# Reading the interface of a minibinder against a Bro family antirepressor

Target, a Bro family antirepressor (possibly one domain of it): MANELQVFAEQEILGKDFKIYGSIENPLFLAKDVSDWIEHSKTSMMLNSIEEDEKLRETILTSGQNREMWFLTEDGMYEVLMQSRKPVAKEFKKQIKVIMKSIRKNGAYMTDVTLEKSNY

Starting binder, a 63-residue minibinder: MESMEELLEKLKSQISEEEYEKLYKIYEYIKEGIEEKDSEDLPSYRLMYPLFYIFLLRILAAQ

Backbone model:
């Protein structure tokens, strides 16, 4: 009731589900899912490597029971990406910036601010 | 829930052909990276997919 953290996008990629919680403006990614995707053996070690403002605990409803789980913000996802394979991550961020400047829309402003933080 | 391809198809009519082609190339880059077996970059491509999905949703919302 008070916990309305919802999945707003879900897709299966090569046998792995990815779910995006929250909203377009404030997406959240279940840390367990992220570590499973990248085959990181220890979710807690992944979480320890990122900043406090890039992760948070939220309650989700699972099998009729509220459970507190760790989530990554969008910035947290970019930080995990940068830590895994930096050259590939930098190329992706560069391509996003190129098209962002080309489109020049208000929605792009929010995305560009997020990418600027990830660059540092 | 819309697929990455459905989002791209929606964008095709809403942005310039040049902008669309740049987005489609990024999509192909990610998808091909995910589909390549034995790639040590596979985890990175898996993380890029949802990040790019959010990016496309934001572009659509801005139109």
């Amino acid at each position: 009731m008070a916990n309305e953290l919802q999945v707003f996008a879900e897709q299966e990629i090569l046998g792995k589900d990815f779910k995006i919680y929250g909203s377009i403006e404030n997406p959240l990614f279940l840390a367990k899912d992220v570590s499973d995707w990248i085959e990181h053996s220890k979710t807690s070690m992944m979480l320890n490597s990122i900043e406090e403002d890039e992760k948070l605990r939220e309650t989700i409803l699972t099998s009729g029971q509220n459970r507190e789980m760790w989530f990554l913000t969008e910035d947290g996802m970019y930080e995990v990406l940068m830590q895994s394979r930096k050259p590939v991550a930098k190329e992706f961020k560069k391509q996003i910036k190129v098209i962002m400047k080309s489109i020049r829309k208000n929605g792009a402003y929010m995305t560009d601010v997020t990418l600027e933080k990830s660059n540092y | 829930m819309e697929s990455m391809e459905e989002l791209l198809e929606k964008l095709k009519s809403q942005i310039s052909e040049e902008e669309y082609e740049k987005l489609y190339k990024i999509y192909e880059y990610i998808k091909e990276g995910i589909e390549e077996k034995d790639s040590e970059d596979l985890p990175s491509y898996r993380l890029m997919y949802p990040l790019f999905y959010i990016f496309l949703l934001r572009i659509l919302a801005a139109q």

The binder's second and third helices cover a largely nonpolar surface on the target. Its centre is helical, built from the target's I38, M77, L81, V88, F92, I96 and I99. To one side lie strand residues F8, F18, I20 and P27. Polar and charged groups ring this surface, among them the target's E39, E74, R85, K86 and S102. At the start, binder helix 3 supplies most of the nonpolar contact through L47, M48, L51, F52, I54 and F55, while R46 and R58 pair with acids at the rim. Helix 2 adds L23, I26, I30 and I34, with E19 near S102.

Nothing here was tested at the bench: the structures are models, and each effect was judged by how favorably a structure prediction model rated the interface. Each round is compared with the template, meaning the best design so far.

## The L81, V88 and F92 surface

The first round paired M48Y, in the middle of helix 3, with Q63A at the chain's end. Together they ranked worse, so the template kept M48 and Q63. M48 had rested on the target's L81, V88 and F92. Y48 held all three, reached A89 and made a side-chain H-bond to that residue's backbone. Q63 had only grazed I103, and A63 touched nothing steadily. The added contacts at 48 do not explain the fall, and the pair cannot be separated here.

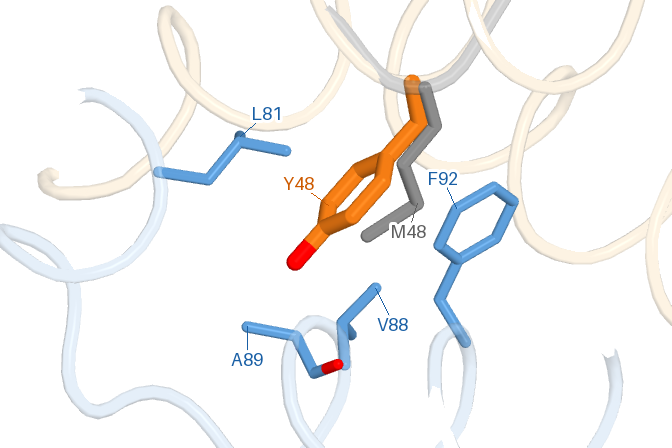
M48Y, with the old side chain in gray, the new one in orange and the target's L81, V88, A89 and F92 in blue. The close-ups each come from a single predicted structure, whose polar contacts are dashed; only those that persist from model to model count as bonds in the text.

## The acid at E74

R58K, toward the end of helix 3, came next, alone. Predicted affinity rose, and K58 entered the template. R58 had paired with the target's E74, lain against I24 and made a side-chain H-bond to I24's backbone. K58 gave up that H-bond but kept the salt bridge and the I24 contact. Both residues carry a positive charge, which suits an acid; why the lysine ranked higher is not visible in the contacts.

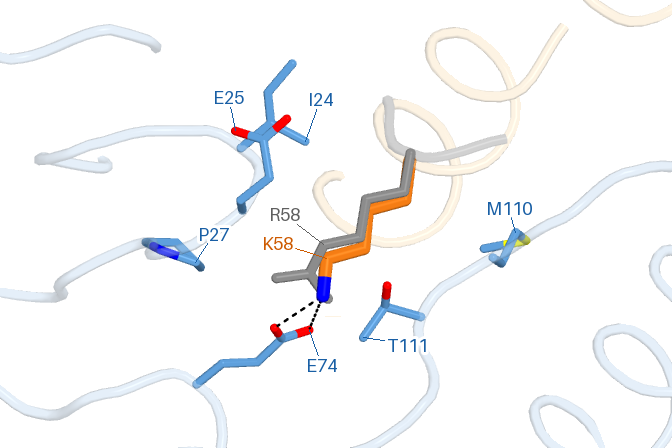
R58K beside the target's I24, E25, P27, E74, M110 and T111.

## Helix 2, from S102 to L14

Two helix 2 replacements followed together, E19D and I34L. The pair was predicted to improve binding, and both joined the template. E19 had made an H-bond to the target's S102 and touched I103. D19, shorter but equally acidic, kept these, added an H-bond to N106 and met I99. At the other end of the helix, L34 sat more lightly on I13 and L14 than I34 had. The new polar contacts may have helped, but neither replacement was tested alone.

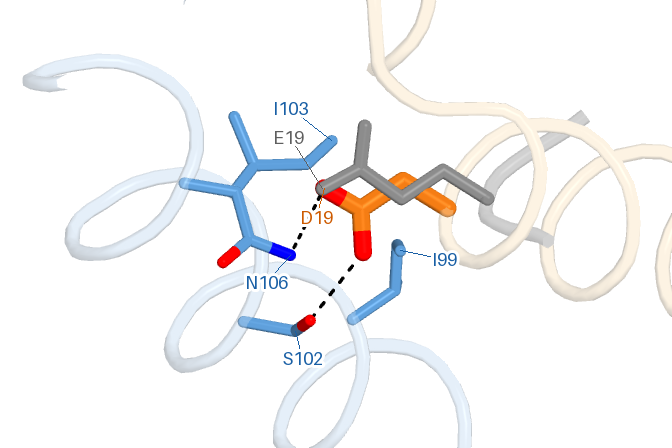
E19D near the target's I99, S102, I103 and N106.

## M48 and L23 on the nonpolar face

M48Y then returned by itself, on the updated template. It ranked far worse, and M48 stayed. Y48 again touched L81, V88, A89 and F92 and made its H-bond to the backbone of A89. Elsewhere, D19 lost its contacts with I99 and I103, and Y29 lost a side-chain H-bond to the backbone of V88. Tyrosine is bulkier than methionine and carries a polar hydroxyl, so it may disturb its surroundings despite the local gains.

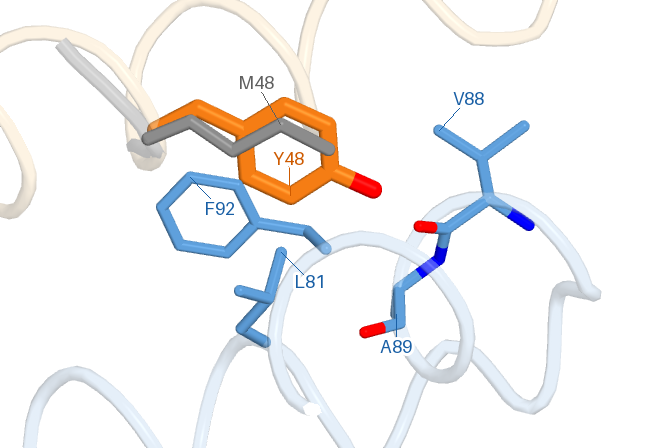
M48Y alone, with the target's L81, V88, A89 and F92.

The next round tried L23M, in helix 2. It ranked worse, leaving L23 in place. L23 had lain against the target's I99; M23 kept that contact and added I103, while D19 moved off I99. Both side chains are nonpolar, so character alone does not account for the result. Methionine's greater flexibility may be a cost here.

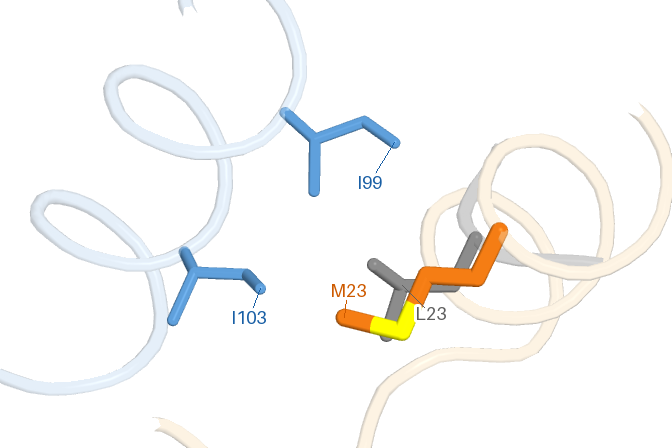
L23M beside the target's I99 and I103.

## The L14 edge

L34E put a negative charge near the end of helix 2. Predicted affinity fell sharply, and the template kept L34. The leucine had only skimmed the target's I13 and L14, whereas E34 settled against L14. Nearby, D41 lost its salt bridge with K86 and its contact with V88, though it gained an H-bond to the backbone of R85. A charged side chain is a poor partner for leucine, which probably contributed.

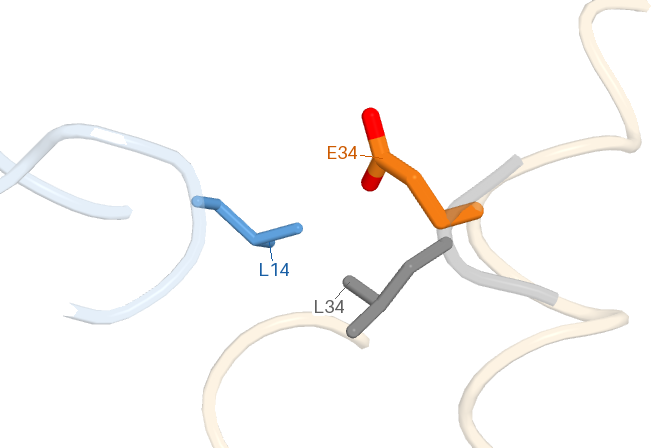
L34E beside the target's L14, with the old binder laid onto the new pose.

## Back to L81 and F92

M48E replaced the same methionine with an acid. It was predicted to impair binding, and M48 remained. E48 still touched the target's L81 and F92 but lost V88. Other residues rearranged: I26 gained I99, while D41 lost its salt bridge with K86. The likely difficulty is a charge placed among nonpolar side chains.

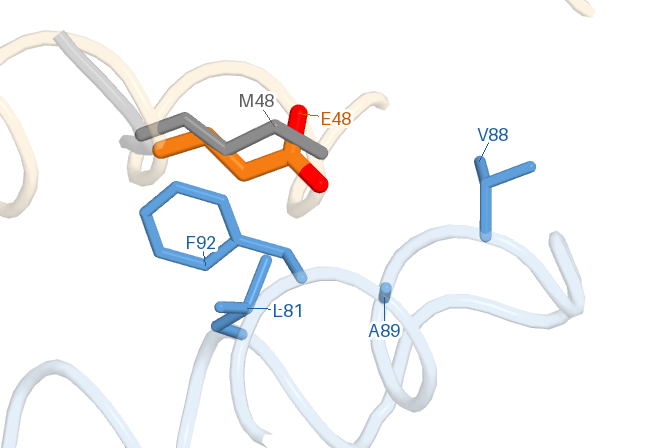
M48E with the target's L81, V88, A89 and F92.

## The M77, Y78 and F92 pocket

L51F, one helical turn beyond position 48, was tried with Q63N. The pair ranked worse, and neither was kept. L51 had rested on the target's M77, Y78 and F92. F51 gave up M77 but touched E74 and L115 as well as Y78 and F92, and N63 made a side-chain H-bond to the backbone of Y109. More contact did not bring a better ranking. Phenylalanine's extra bulk may fit poorly at 51, though the pairing leaves that open.

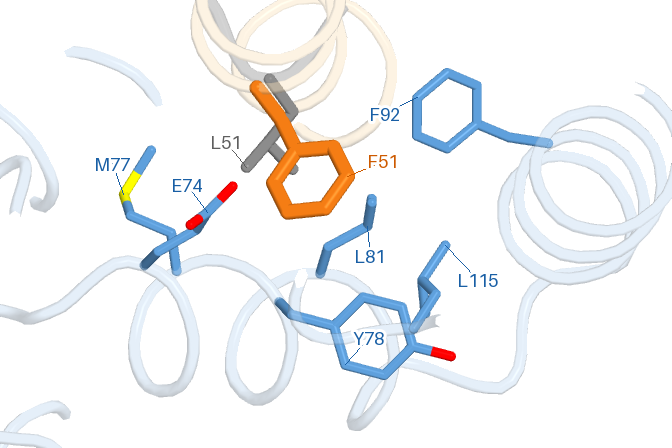
L51F among the target's E74, M77, Y78, L81, F92 and L115.

The same leucine was next replaced in L51R, alongside I54L. Predicted affinity fell, so L51 and I54 both stayed. R51 formed a salt bridge with the target's E74 and kept Y78 and F92, but lost M77. I54 had sat against F8, I20 and P27; L54 gave up I20 and touched E74. L57 also came away from I24. An added salt bridge evidently did not make up for the rest, perhaps because the arginine brought charge into a nonpolar pocket.

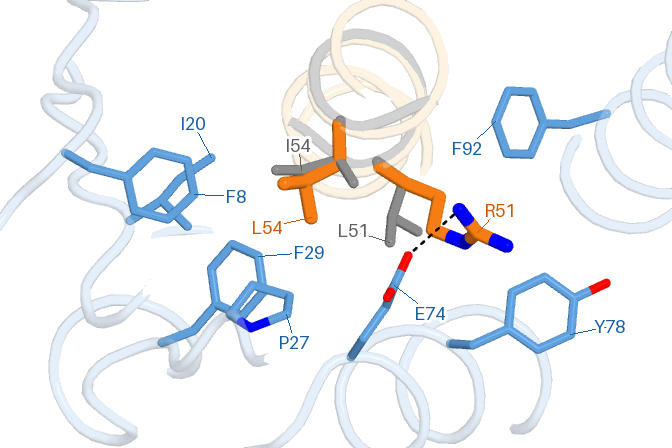
L51R and I54L with the target's F8, I20, P27, F29, E74, Y78 and F92.

L51E then came together with I26H, in helix 2. This pair ranked far worse and was dropped. The template's I26 lay on the target's F92 and Q95, and L51 on M77, Y78 and F92. For the variant, the model gave no placement reliable enough to read contacts from. Both replacements swap a nonpolar side chain for a polar or charged one where F92 is a neighbour, a plausible cause, but their shares cannot be divided.

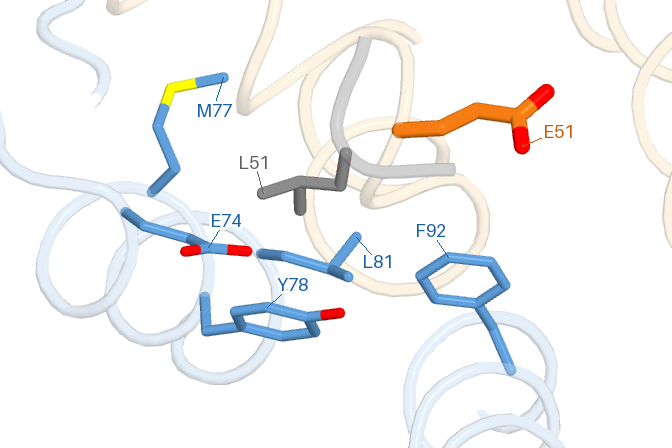
L51E near the target's E74, M77, Y78, L81 and F92, with the variant laid onto the earlier design's pose.

## The far end of helix 3

F55V and K58R were made together. They ranked worse, so F55 and K58 stayed. F55 had covered the target's I96, I99 and M100, but the smaller V55 reached only I96. R58 recovered the side-chain H-bond to the backbone of I24 and kept the E74 salt bridge. Contacts with V88 also thinned, as D41 and Y45 moved off it. The lost aromatic bulk at 55 is a reasonable suspect, not an isolated one.

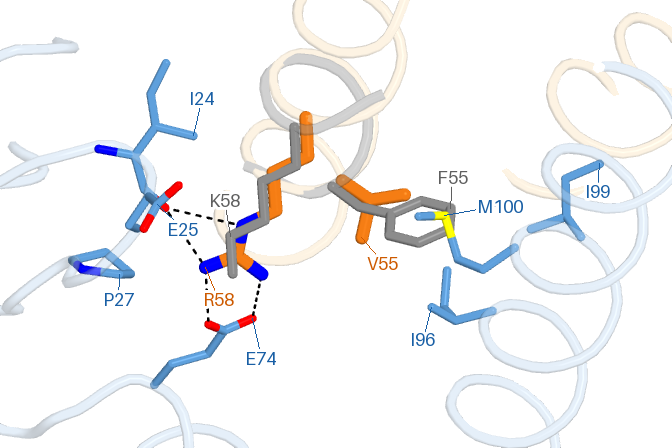
F55V and K58R with the target's I24, E25, P27, E74, I96, I99 and M100.

## The W37 and E39 rim

P43G and R46A altered the start of helix 3. Binding was predicted to be impaired, and the template kept P43 and R46. P43 had rested on the target's I38, which G43 scarcely reached. R46 had paired with E39, touched W37 and made a side-chain H-bond to W37's backbone; A46 kept only the W37 contact. Losing a charge opposite an acid probably hurt, but the two replacements were not separated.

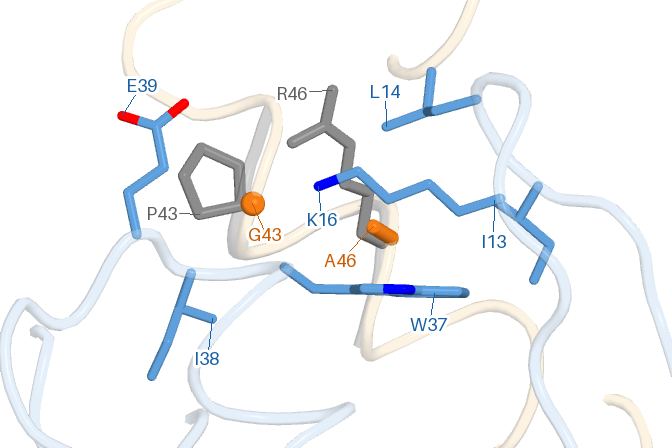
P43G and R46A with the target's I13, L14, K16, W37, I38 and E39.

## V88 and I103

Y45H and I59T, both in helix 3, were tried together. The pair ranked worse, and Y45 and I59 remained. Y45 had lain against the target's V88, while H45 found no lasting partner. T59 held on to I103, as I59 had. Histidine is smaller and more polar than tyrosine, which may explain the lost contact with V88. The round does not show which replacement mattered more.

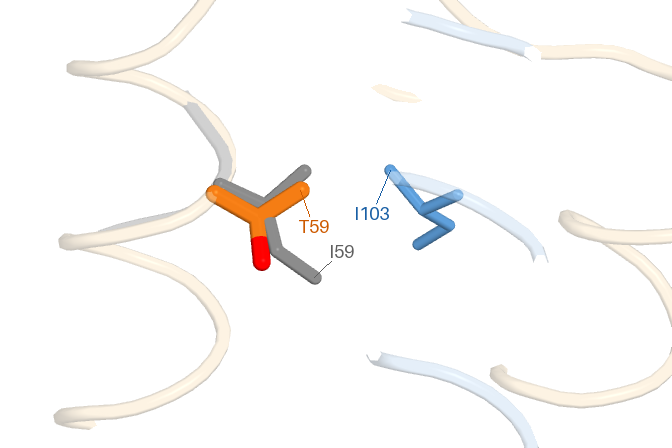
I59T beside the target's I103.

## The N-terminus and strand side

E2W placed a large aromatic in the binder's opening loop. The ranking hardly moved, and E2 was retained. E2 had brushed the target's Q11, and so did W2. P50 lost its contact with W37. With so little contact at position 2 before or after, a small effect is unsurprising.

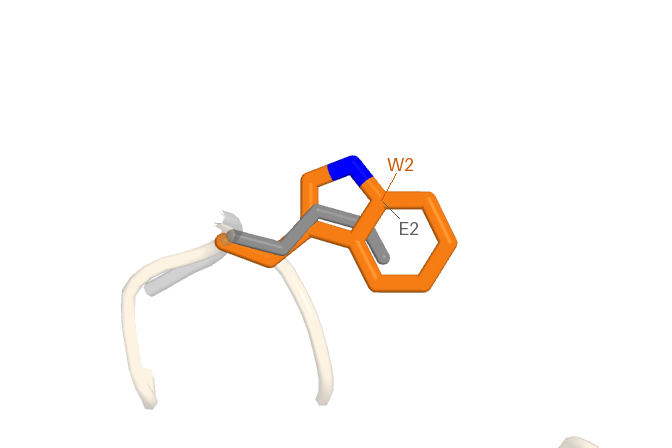
E2W, where no target residue is close enough to be drawn.

S44A and I54V came next, both in helix 3. Predicted affinity was essentially unchanged, and the template stood. S44 had made only glancing contacts, and A44 still grazed the target's L81, K86 and V88. V54 kept I20 and P27 but lost F8. Valine remains nonpolar, which may be why the pair was tolerated.

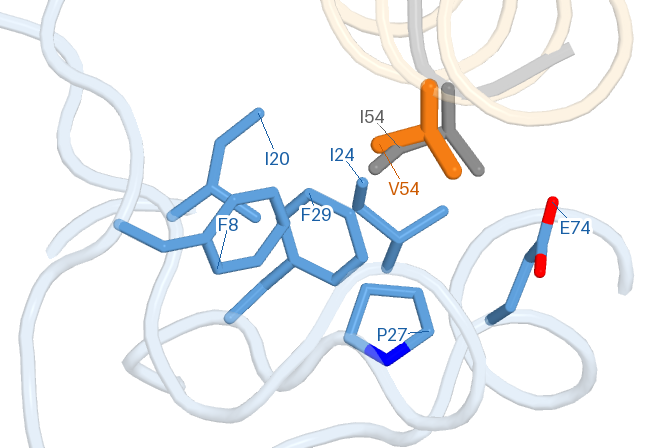
I54V with the target's F8, I20, I24, P27, F29 and E74.

## Position 29 and the first residue

M1S and Y29F were combined. The pair ranked better, and both were carried forward. M1 had touched the target's F8 and A9; S1 instead made a side-chain H-bond to the backbone of E10. Y29 had rested on V88 and E91 with an H-bond to V88's backbone. F29 gave up that bond, kept both contacts and added F92. Several lower-ranked variants had also lost the Y29 bond, yet here its absence did not prevent a gain. Phenylalanine's nonpolar ring suits V88 and F92, though M1S may share the credit.

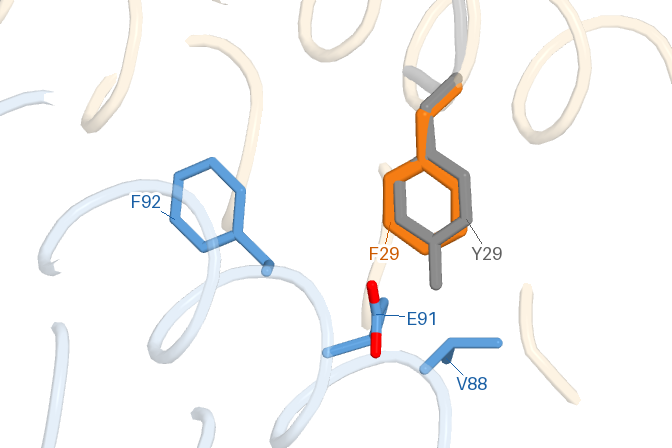
Y29F with the target's V88, E91 and F92.

## The best design and what this target wants

The best design carries M1S, E19D, Y29F, I34L and R58K, and ranks far better than the start: SESMEELLEKLKSQISEEDYEKLYKIYEFIKEGLEEKDSEDLPSYRLMYPLFYIFLLKILAAQ

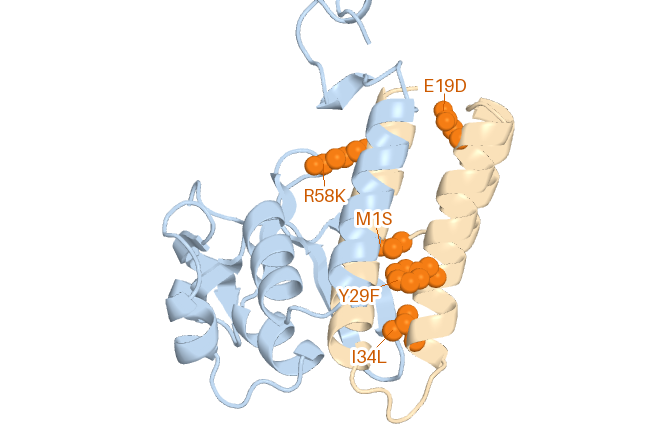
The whole final complex, with the target in pale blue, the binder in pale orange and the side chains that differ from the start as orange spheres.

The predictions favor a nonpolar core on helix 3. Position 48 wants methionine: tyrosine and glutamate each ranked worse alone. Leucine looks best at 51, where phenylalanine, arginine and glutamate all lost, though always beside another replacement. Position 55 appears to want aromatic bulk, with the same caution, while 54 seems to accept valine.

On helix 2, leucine was favored over methionine at 23, and 34 should stay nonpolar, since glutamate there was strongly disfavored. Phenylalanine at 29 and aspartate at 19, facing S102, belong to pairs that ranked better, so their own shares are unknown.

At the rim, a positive charge at 58 suits E74, and lysine alone outranked arginine. R46, opposite E39, is probably worth keeping. The predictions advise against placing charge on the nonpolar surface, even where it finds a partner, and against counting added contacts as proof of a better design.